# Designing a minibinder for a Pam3 gp18 domain protein

The target is a Myxococcia protein annotated as containing a cyanophage baseplate Pam3 plug gp18 domain. The sequence shown may be just one domain of it.

Target sequence: MIFTVPCTPDGASRWTQTSALDGVNFVLTFDWNQRMGRWMLSLADSRGGAIRSGMILNVDVPLLRGVVDSRRPRGELVVMDASGAGDLDPGFSDLGSRFLLLYLDAAELGR

The binding site combines a largely hydrophobic strand surface, neighbouring loops and a short helix near the target's C-terminus. The binder has 75 residues and presents mainly its third helix to this site.

Starting binder: SFLEKRKKQLEELIDEAREAYRNKTGTEEIVKEIERKGEKVMRQFAKENGGKPNNEIQALRVLLKPILSNIRAAQ

Predicted starting complex, target first:
Amino acid sequence: MIFTVPCTPDGASRWTQTSALDGVNFVLTFDWNQRMGRWMLSLADSRGGAIRSGMILNVDVPLLRGVVDSRRPRGELVVMDASGAGDLDPGFSDLGSRFLLLYLDAAELGR
Amino acid sequence: SFLEKRKKQLEELIDEAREAYRNKTGTEEIVKEIERKGEKVMRQFAKENGGKPNNEIQALRVLLKPILSNIRAAQ
Repeated sequence: MIFTVPCTPDGASRWTQTSALDGVNFVLTFDWNQRMGRWMLSLADSRGGAIRSGMILNVDVPLLRGVVDSRRPRGELVVMDASGAGDLDPGFSDLGSRFLLLYLDAAELGR
Repeated sequence: SFLEKRKKQLEELIDEAREAYRNKTGTEEIVKEIERKGEKVMRQFAKENGGKPNNEIQALRVLLKPILSNIRAAQ
């Protein structure tokens, strides 16, 4: 199944949320990097143990590629440009609107 | 509708990619053919939908990419 991970920053440049991926809770931290002009995502287990930090949110990039930590979700996280334009990556104000964070579960990936 | 038709075509390409990955029968020729067909479906949808995006169509396009990447990495 393909899921939209809710992103509701409410004007914040940094927030943490718990998201269930394949029925397992993960801690997601979103941090706006003003110097780069990009959102960063950090992934941790339900106890706050870091799995992968500082992933830049670019469109169509599988964020968990190369993550070998056994605690990681079995699927994949990818940002989609819902506008279809394909000309930009998520800006400060349009993560969760134009740009959607998707979770592609292991079944969808054929795993 | 044309939306349901294009969704089904993309789903069939995704199933082809999953099968090739799962069975380790994927080749670069198969990956390129699936990519070509997927691009054709996207062009047909764009014409039919007046150039407007659709989230379901886009999500299927996004899903196909990592599966094809997995096939290439397994070669």

Structures and binding changes all come from a prediction model's assessment of each variant's interface, not from measurement. Every substitution is made in the binder and judged against the parent, the best design so far.

## p.Asn70Asp

What does p.Asn70Asp do in helix 3? Computed binding goes up, and the variant becomes the parent. Asn70 only grazes the target's Arg111, whereas Asp70 forms a salt bridge with it. The likely benefit is a complementary charge on a side chain of almost the same size.

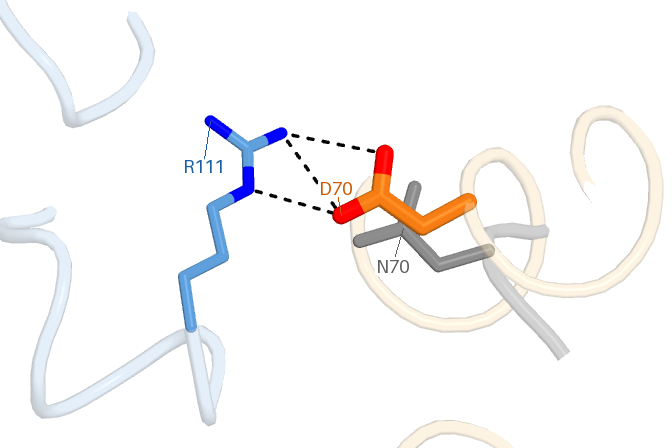
The p.Asn70Asp site is shown with target Arg111, with the old side chain gray, the new one orange and target residues blue. In every panel, a dashed line is a polar contact in that particular model; only those that persist from model to model count as bonds in the text.

## p.Ala59Gly

How does p.Ala59Gly, earlier in helix 3, fare? Computed binding falls sharply. Ala59 lightly touches the target's Ile2 and Met80, and with glycine the model finds no reliable binding arrangement. Losing the methyl group probably costs both hydrophobic contact and helix stability.

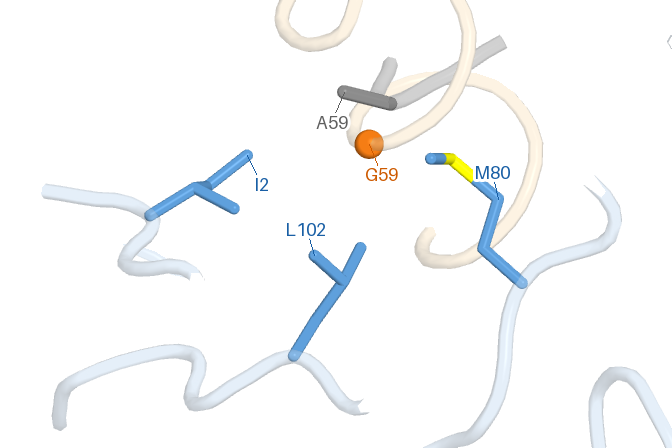
The p.Ala59Gly site is shown with target Ile2, Met80 and Leu102.

## p.Arg61Leu

What follows from p.Arg61Leu in helix 3? There is a large drop in computed binding. Arg61 forms a salt bridge with the target's Asp60, which uncharged leucine cannot do. That loss plausibly explains why the variant's position on the target becomes uncertain.

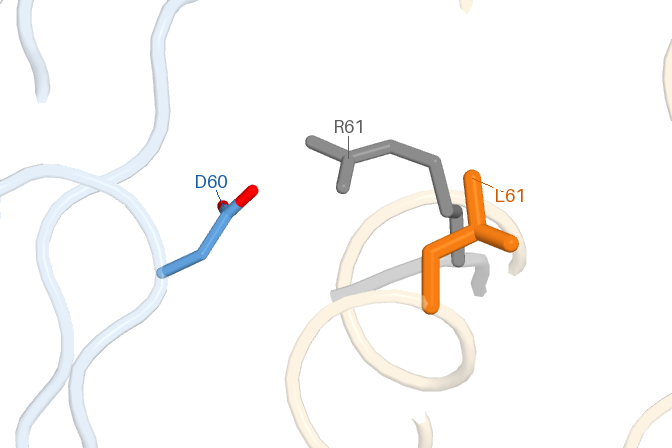
The p.Arg61Leu site is shown with target Asp60.

## p.Ile67Met

What is the effect of p.Ile67Met in helix 3? Computed binding goes down steeply. Ile67 rests against the target's Leu109, while the methionine variant cannot be placed with confidence. Both side chains are hydrophobic, so the longer, more flexible shape may be the problem.

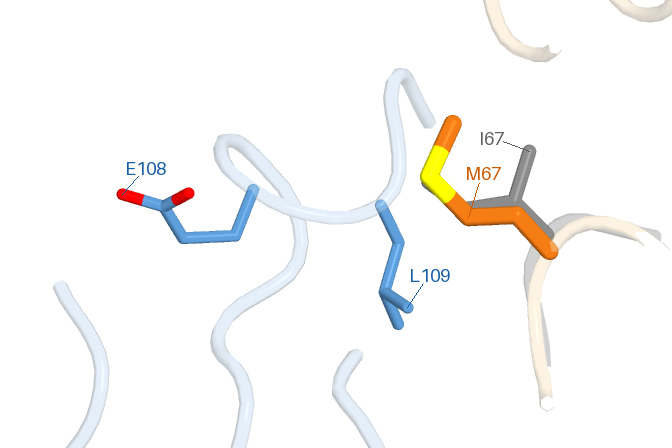
The p.Ile67Met variant is overlaid on the parent's pose, beside target Glu108 and Leu109.

## p.Ile67Leu

And p.Ile67Leu at the same position? This also takes computed binding far down, leaving no dependable model of the complex. Leucine has the same atoms as isoleucine but branches farther from the backbone. Together, these variants suggest that isoleucine's particular shape matters, against target Leu109 or within the binder itself.

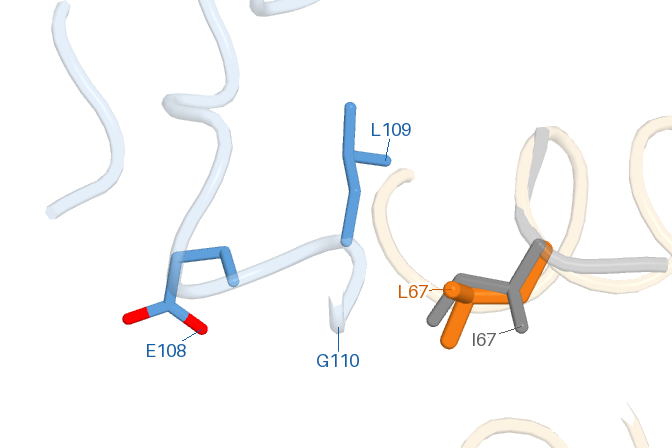
The p.Ile67Leu variant is overlaid on the parent's pose, beside target Glu108, Leu109 and Gly110.

## p.Glu39Arg

What happens with p.Glu39Arg in helix 2? Computed binding drops a long way. Glu39 has no consistent contact with the target, yet the arginine variant has no convincing docked structure. Interface contacts do not explain this, though the charge reversal might disturb the binder's fold.

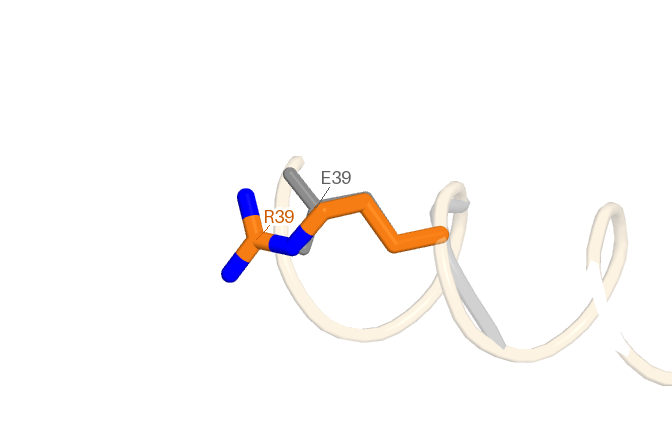
The p.Glu39Arg variant is overlaid on the parent's pose, with no target residue near enough to draw.

## p.Ala59Met

How does p.Ala59Met in helix 3 compare with the parent? Computed binding rises, so Met59 joins Asp70 in the new parent. Where alanine only brushes the target's Ile2 and Met80, methionine nestles against both and reaches Leu102. A larger hydrophobic side chain appears to fill space that alanine leaves open over the strands.

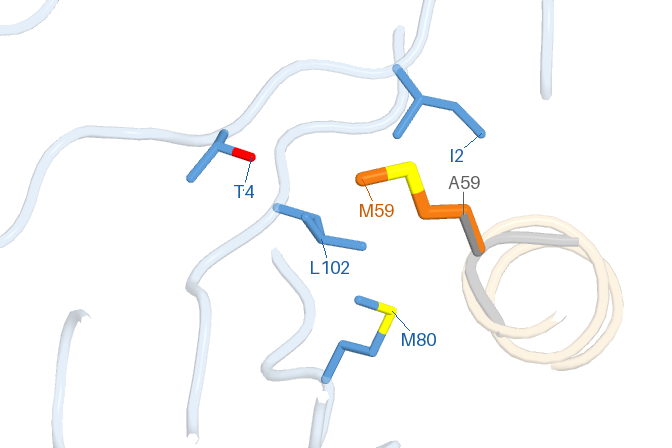
The p.Ala59Met site is shown with target Ile2, Thr4, Met80 and Leu102.

## p.Asp70Ser

What does p.Asp70Ser do in helix 3? It sends computed binding sharply down. Short, neutral serine cannot reproduce the salt bridge to target Arg111, and the model no longer settles on a bound arrangement. Charge may not be the whole explanation, since the starting design docks with neutral asparagine here.

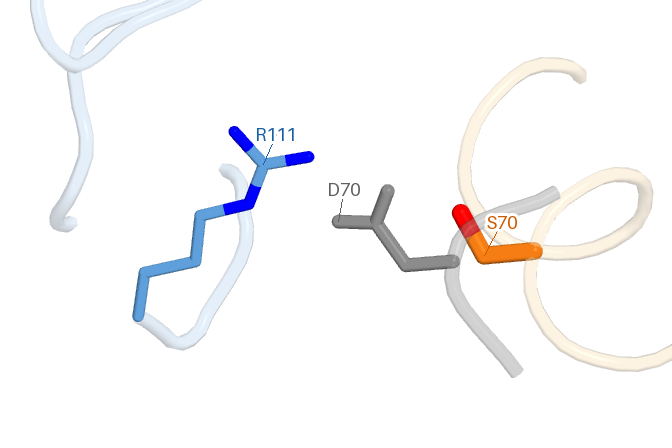
The p.Asp70Ser site is shown with target Arg111.

## p.Met59Leu

Where does p.Met59Leu in helix 3 leave the design? Computed binding stays about level, and the parent keeps methionine. Leu59 retains packing with the target's Met80 but not with Ile2 or Leu102. Elsewhere, binder Tyr21 gains contact with target Arg111, while binder Gln58 and Leu63 lose target Met80 and Leu104, respectively. Hydrophobic bulk at position 59 may therefore matter more than methionine's exact contacts.

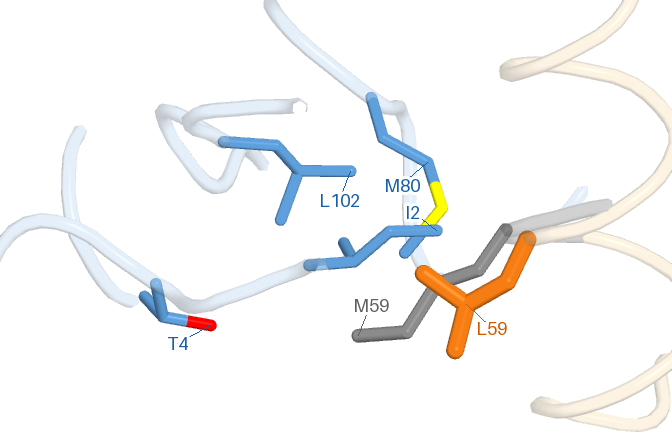
The p.Met59Leu site is shown with target Ile2, Thr4, Met80 and Leu102.

## p.Ser69Pro

What comes of p.Ser69Pro in helix 3? Computed binding is much lower. Ser69 only skims the target's Arg65, but with proline the whole placement is in doubt. Proline lacks the backbone NH needed for helical hydrogen bonding, so distortion of the binding helix is a likely cause.

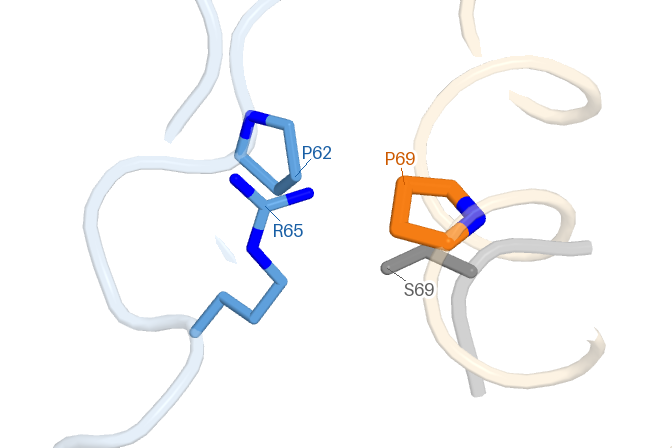
The p.Ser69Pro site is shown with target Pro62 and Arg65.

## p.Val62Phe

How does the design respond to p.Val62Phe in helix 3? Its computed binding plunges. Val62 sits against the target's Val78 and Met80, and the phenylalanine variant yields no trustworthy complex. The aromatic ring is probably too large for this spot in the middle of the interface.

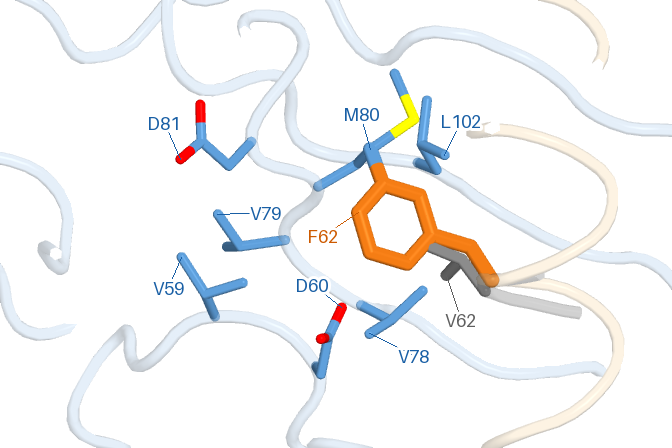
The p.Val62Phe site is shown with target Val59, Asp60, Val78, Val79, Met80, Asp81 and Leu102.

## p.Gln58Pro

What about p.Gln58Pro, early in helix 3? Computed binding goes down. Pro58 keeps glutamine's contact with target Met80 and adds Ala82. Binder Phe45 and Asn55 now touch target Gly84 and Met80, respectively, and binder Asn54 makes a backbone hydrogen bond with target Ala82. However, binder Arg18 stops packing against target Glu108 and Gly110, and binder Pro53 leaves target Ser83. The binder seems to shift, giving up more than it gains.

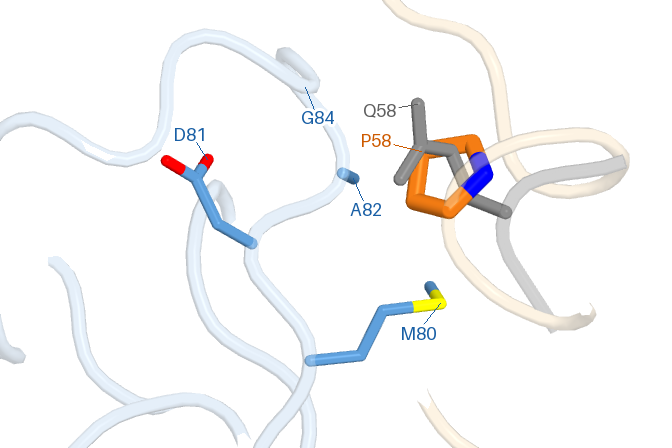
The p.Gln58Pro site is shown with target Met80, Asp81, Ala82 and Gly84.

## p.Asp70Glu

What is the result of p.Asp70Glu in helix 3? Computed binding decreases greatly. Glu70 still forms the salt bridge to target Arg111, and binder Lys65 gains one with target Asp60, while binder Pro66 loses contact with target Pro62. These changes do not readily explain so large a fall. Glutamate's extra length may favor a poorer alignment of the helix.

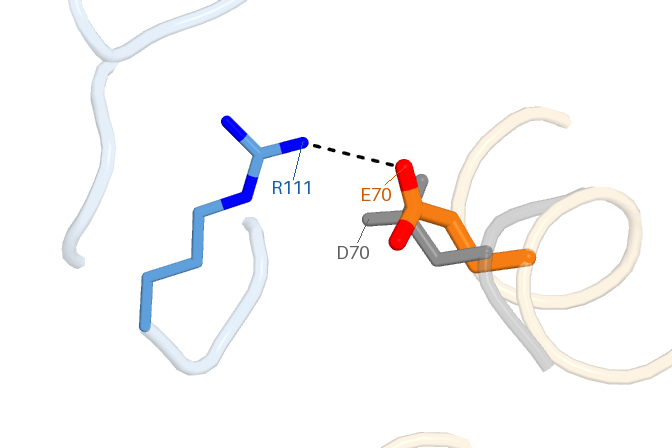
The p.Asp70Glu site is shown with target Arg111.

## p.Pro53Arg

How does p.Pro53Arg fare in the loop before helix 3? Computed binding declines. Pro53 lies against the target's Ser83, whereas arginine makes only glancing contact with target Gly84 and Ala85. Binder Pro66 also loses target Pro62. Proline's rigid ring may hold the binder's loop in a shape that suits the opposing loop.

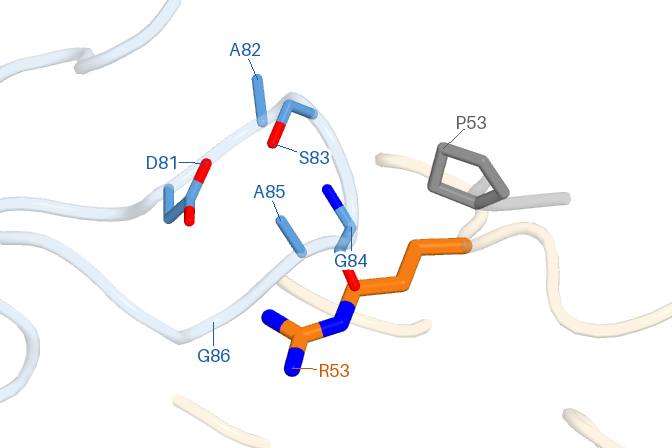
The p.Pro53Arg site is shown with target Asp81, Ala82, Ser83, Gly84, Ala85 and Gly86.

## p.Arg18Ala

What does p.Arg18Ala do in helix 1? Computed binding goes down by a wide margin. Arg18 forms a salt bridge with target Glu108, hydrogen-bonds to its backbone, and lies against it and Gly110. Alanine merely brushes target Leu109 and Gly110. New contacts from binder Arg22 to target Gly110 and from binder Leu63 to target Leu109 apparently cannot replace that polar anchor.

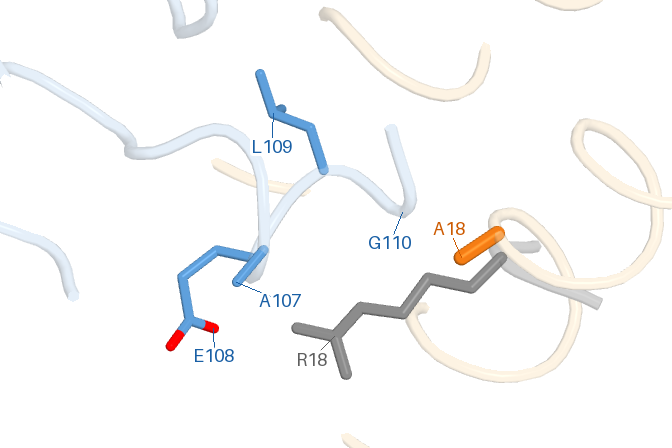
The p.Arg18Ala site is shown with target Ala107, Glu108, Leu109 and Gly110.

## p.Pro66Val

What follows from p.Pro66Val in helix 3? Computed binding climbs, and Val66 is carried forward with Met59 and Asp70. Valine keeps proline's contacts with target Leu104 and Leu109 and exchanges Pro62 for Val78. Binder Lys65 forms a salt bridge with target Asp60, as in the starting design. The target's Arg65 gains a salt bridge from binder Asp70 and packing from binder Ala73, although binder Leu63 loses target Leu104. Replacing a mid-helix proline with a compact hydrophobic residue plausibly lets the helix seat better.

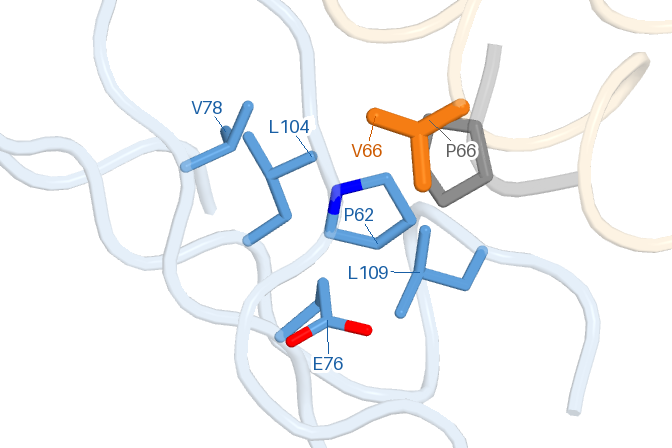
The p.Pro66Val site is shown with target Pro62, Glu76, Val78, Leu104 and Leu109.

## p.Ala73Ser

What is the effect of p.Ala73Ser, near the end of helix 3? Computed binding holds roughly steady, and the parent keeps alanine. Both residues rest against the target's Arg65, so the added hydroxyl seems to offer little.

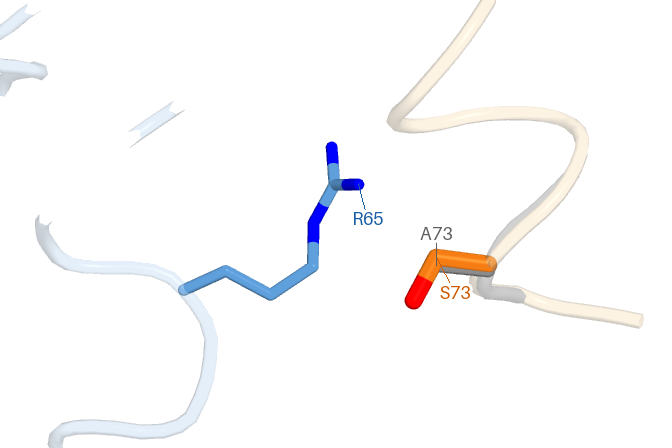
The p.Ala73Ser site is shown with target Arg65.

## p.Lys24Gly

What happens with p.Lys24Gly in the loop after helix 1? There is little change in computed binding, and Lys24 stays. Neither residue makes a lasting contact with the target, and the loop appears to tolerate glycine's flexibility.

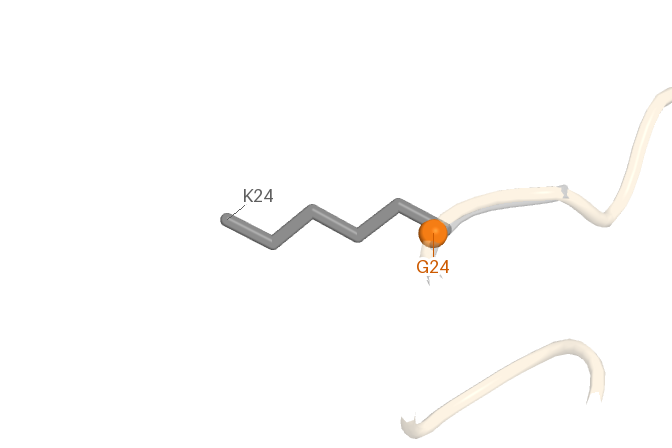
The p.Lys24Gly site is shown with no target residue near enough to draw.

## p.Ala73Asn

How does p.Ala73Asn in helix 3 compare? Computed binding is essentially unchanged, so the parent stands. Asparagine lies against target Arg65 just as alanine and serine do, suggesting that this peripheral position accepts several small side chains.

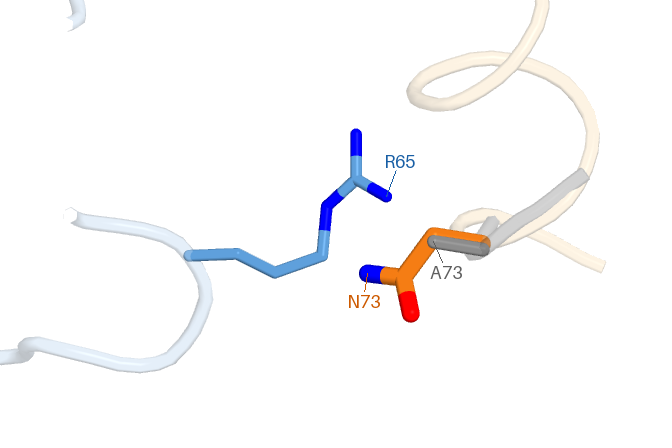
The p.Ala73Asn site is shown with target Arg65.

## The final design

The best design is p.Ala59Met/p.Pro66Val/p.Asn70Asp. Its computed binding is far above that of the starting design, and its interface is predicted with confidence.

Final binder: SFLEKRKKQLEELIDEAREAYRNKTGTEEIVKEIERKGEKVMRQFAKENGGKPNNEIQMLRVLLKVILSDIRAAQ

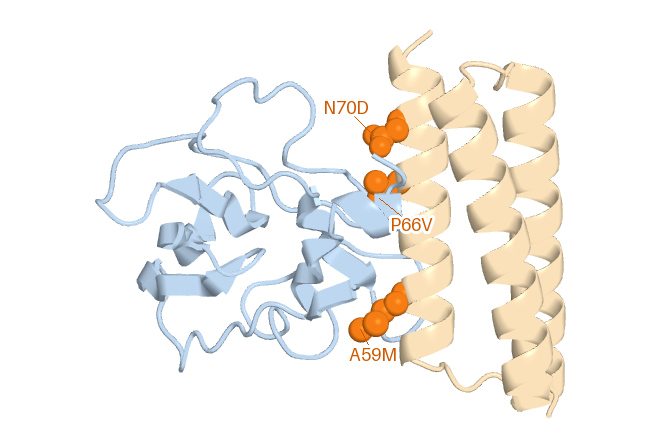
The final complex is shown with the target pale blue, the binder pale orange and the substituted side chains as orange spheres.

## What this target wants from a binder

The predictions favor a helix that lays well-fitted hydrophobic side chains across the target's strands and onto its Leu109. Binder position 59 suits methionine or leucine over target Met80. Position 62 prefers valine to phenylalanine against target Val78 and Met80, and position 66 prefers valine to proline against target Val78, Leu104 and Leu109. Position 67 favors isoleucine, even over its close relatives. Binder Leu63 adds packing against target Ile2 and Glu108, though no variant tests it.

Around this core, the predictions favor complementary charges: binder Arg18 at target Glu108, binder Arg61 at target Asp60 with untested Lys65 alongside, and binder Asp70 between target Arg65 and Arg111. In the final model, binder Ser69 also hydrogen-bonds to target Arg65. Binder Pro53 and Gln58 are worth keeping at the other end of the interface, while positions 24 and 73 tolerate the substitutions tried.

The models argue against proline at binder positions 58, 66 and 69, glycine at 59, and serine or glutamate in place of Asp70. They also disfavor removing Arg18 or Arg61, and reversing the charge at binder position 39, even though it makes no steady contact with the target.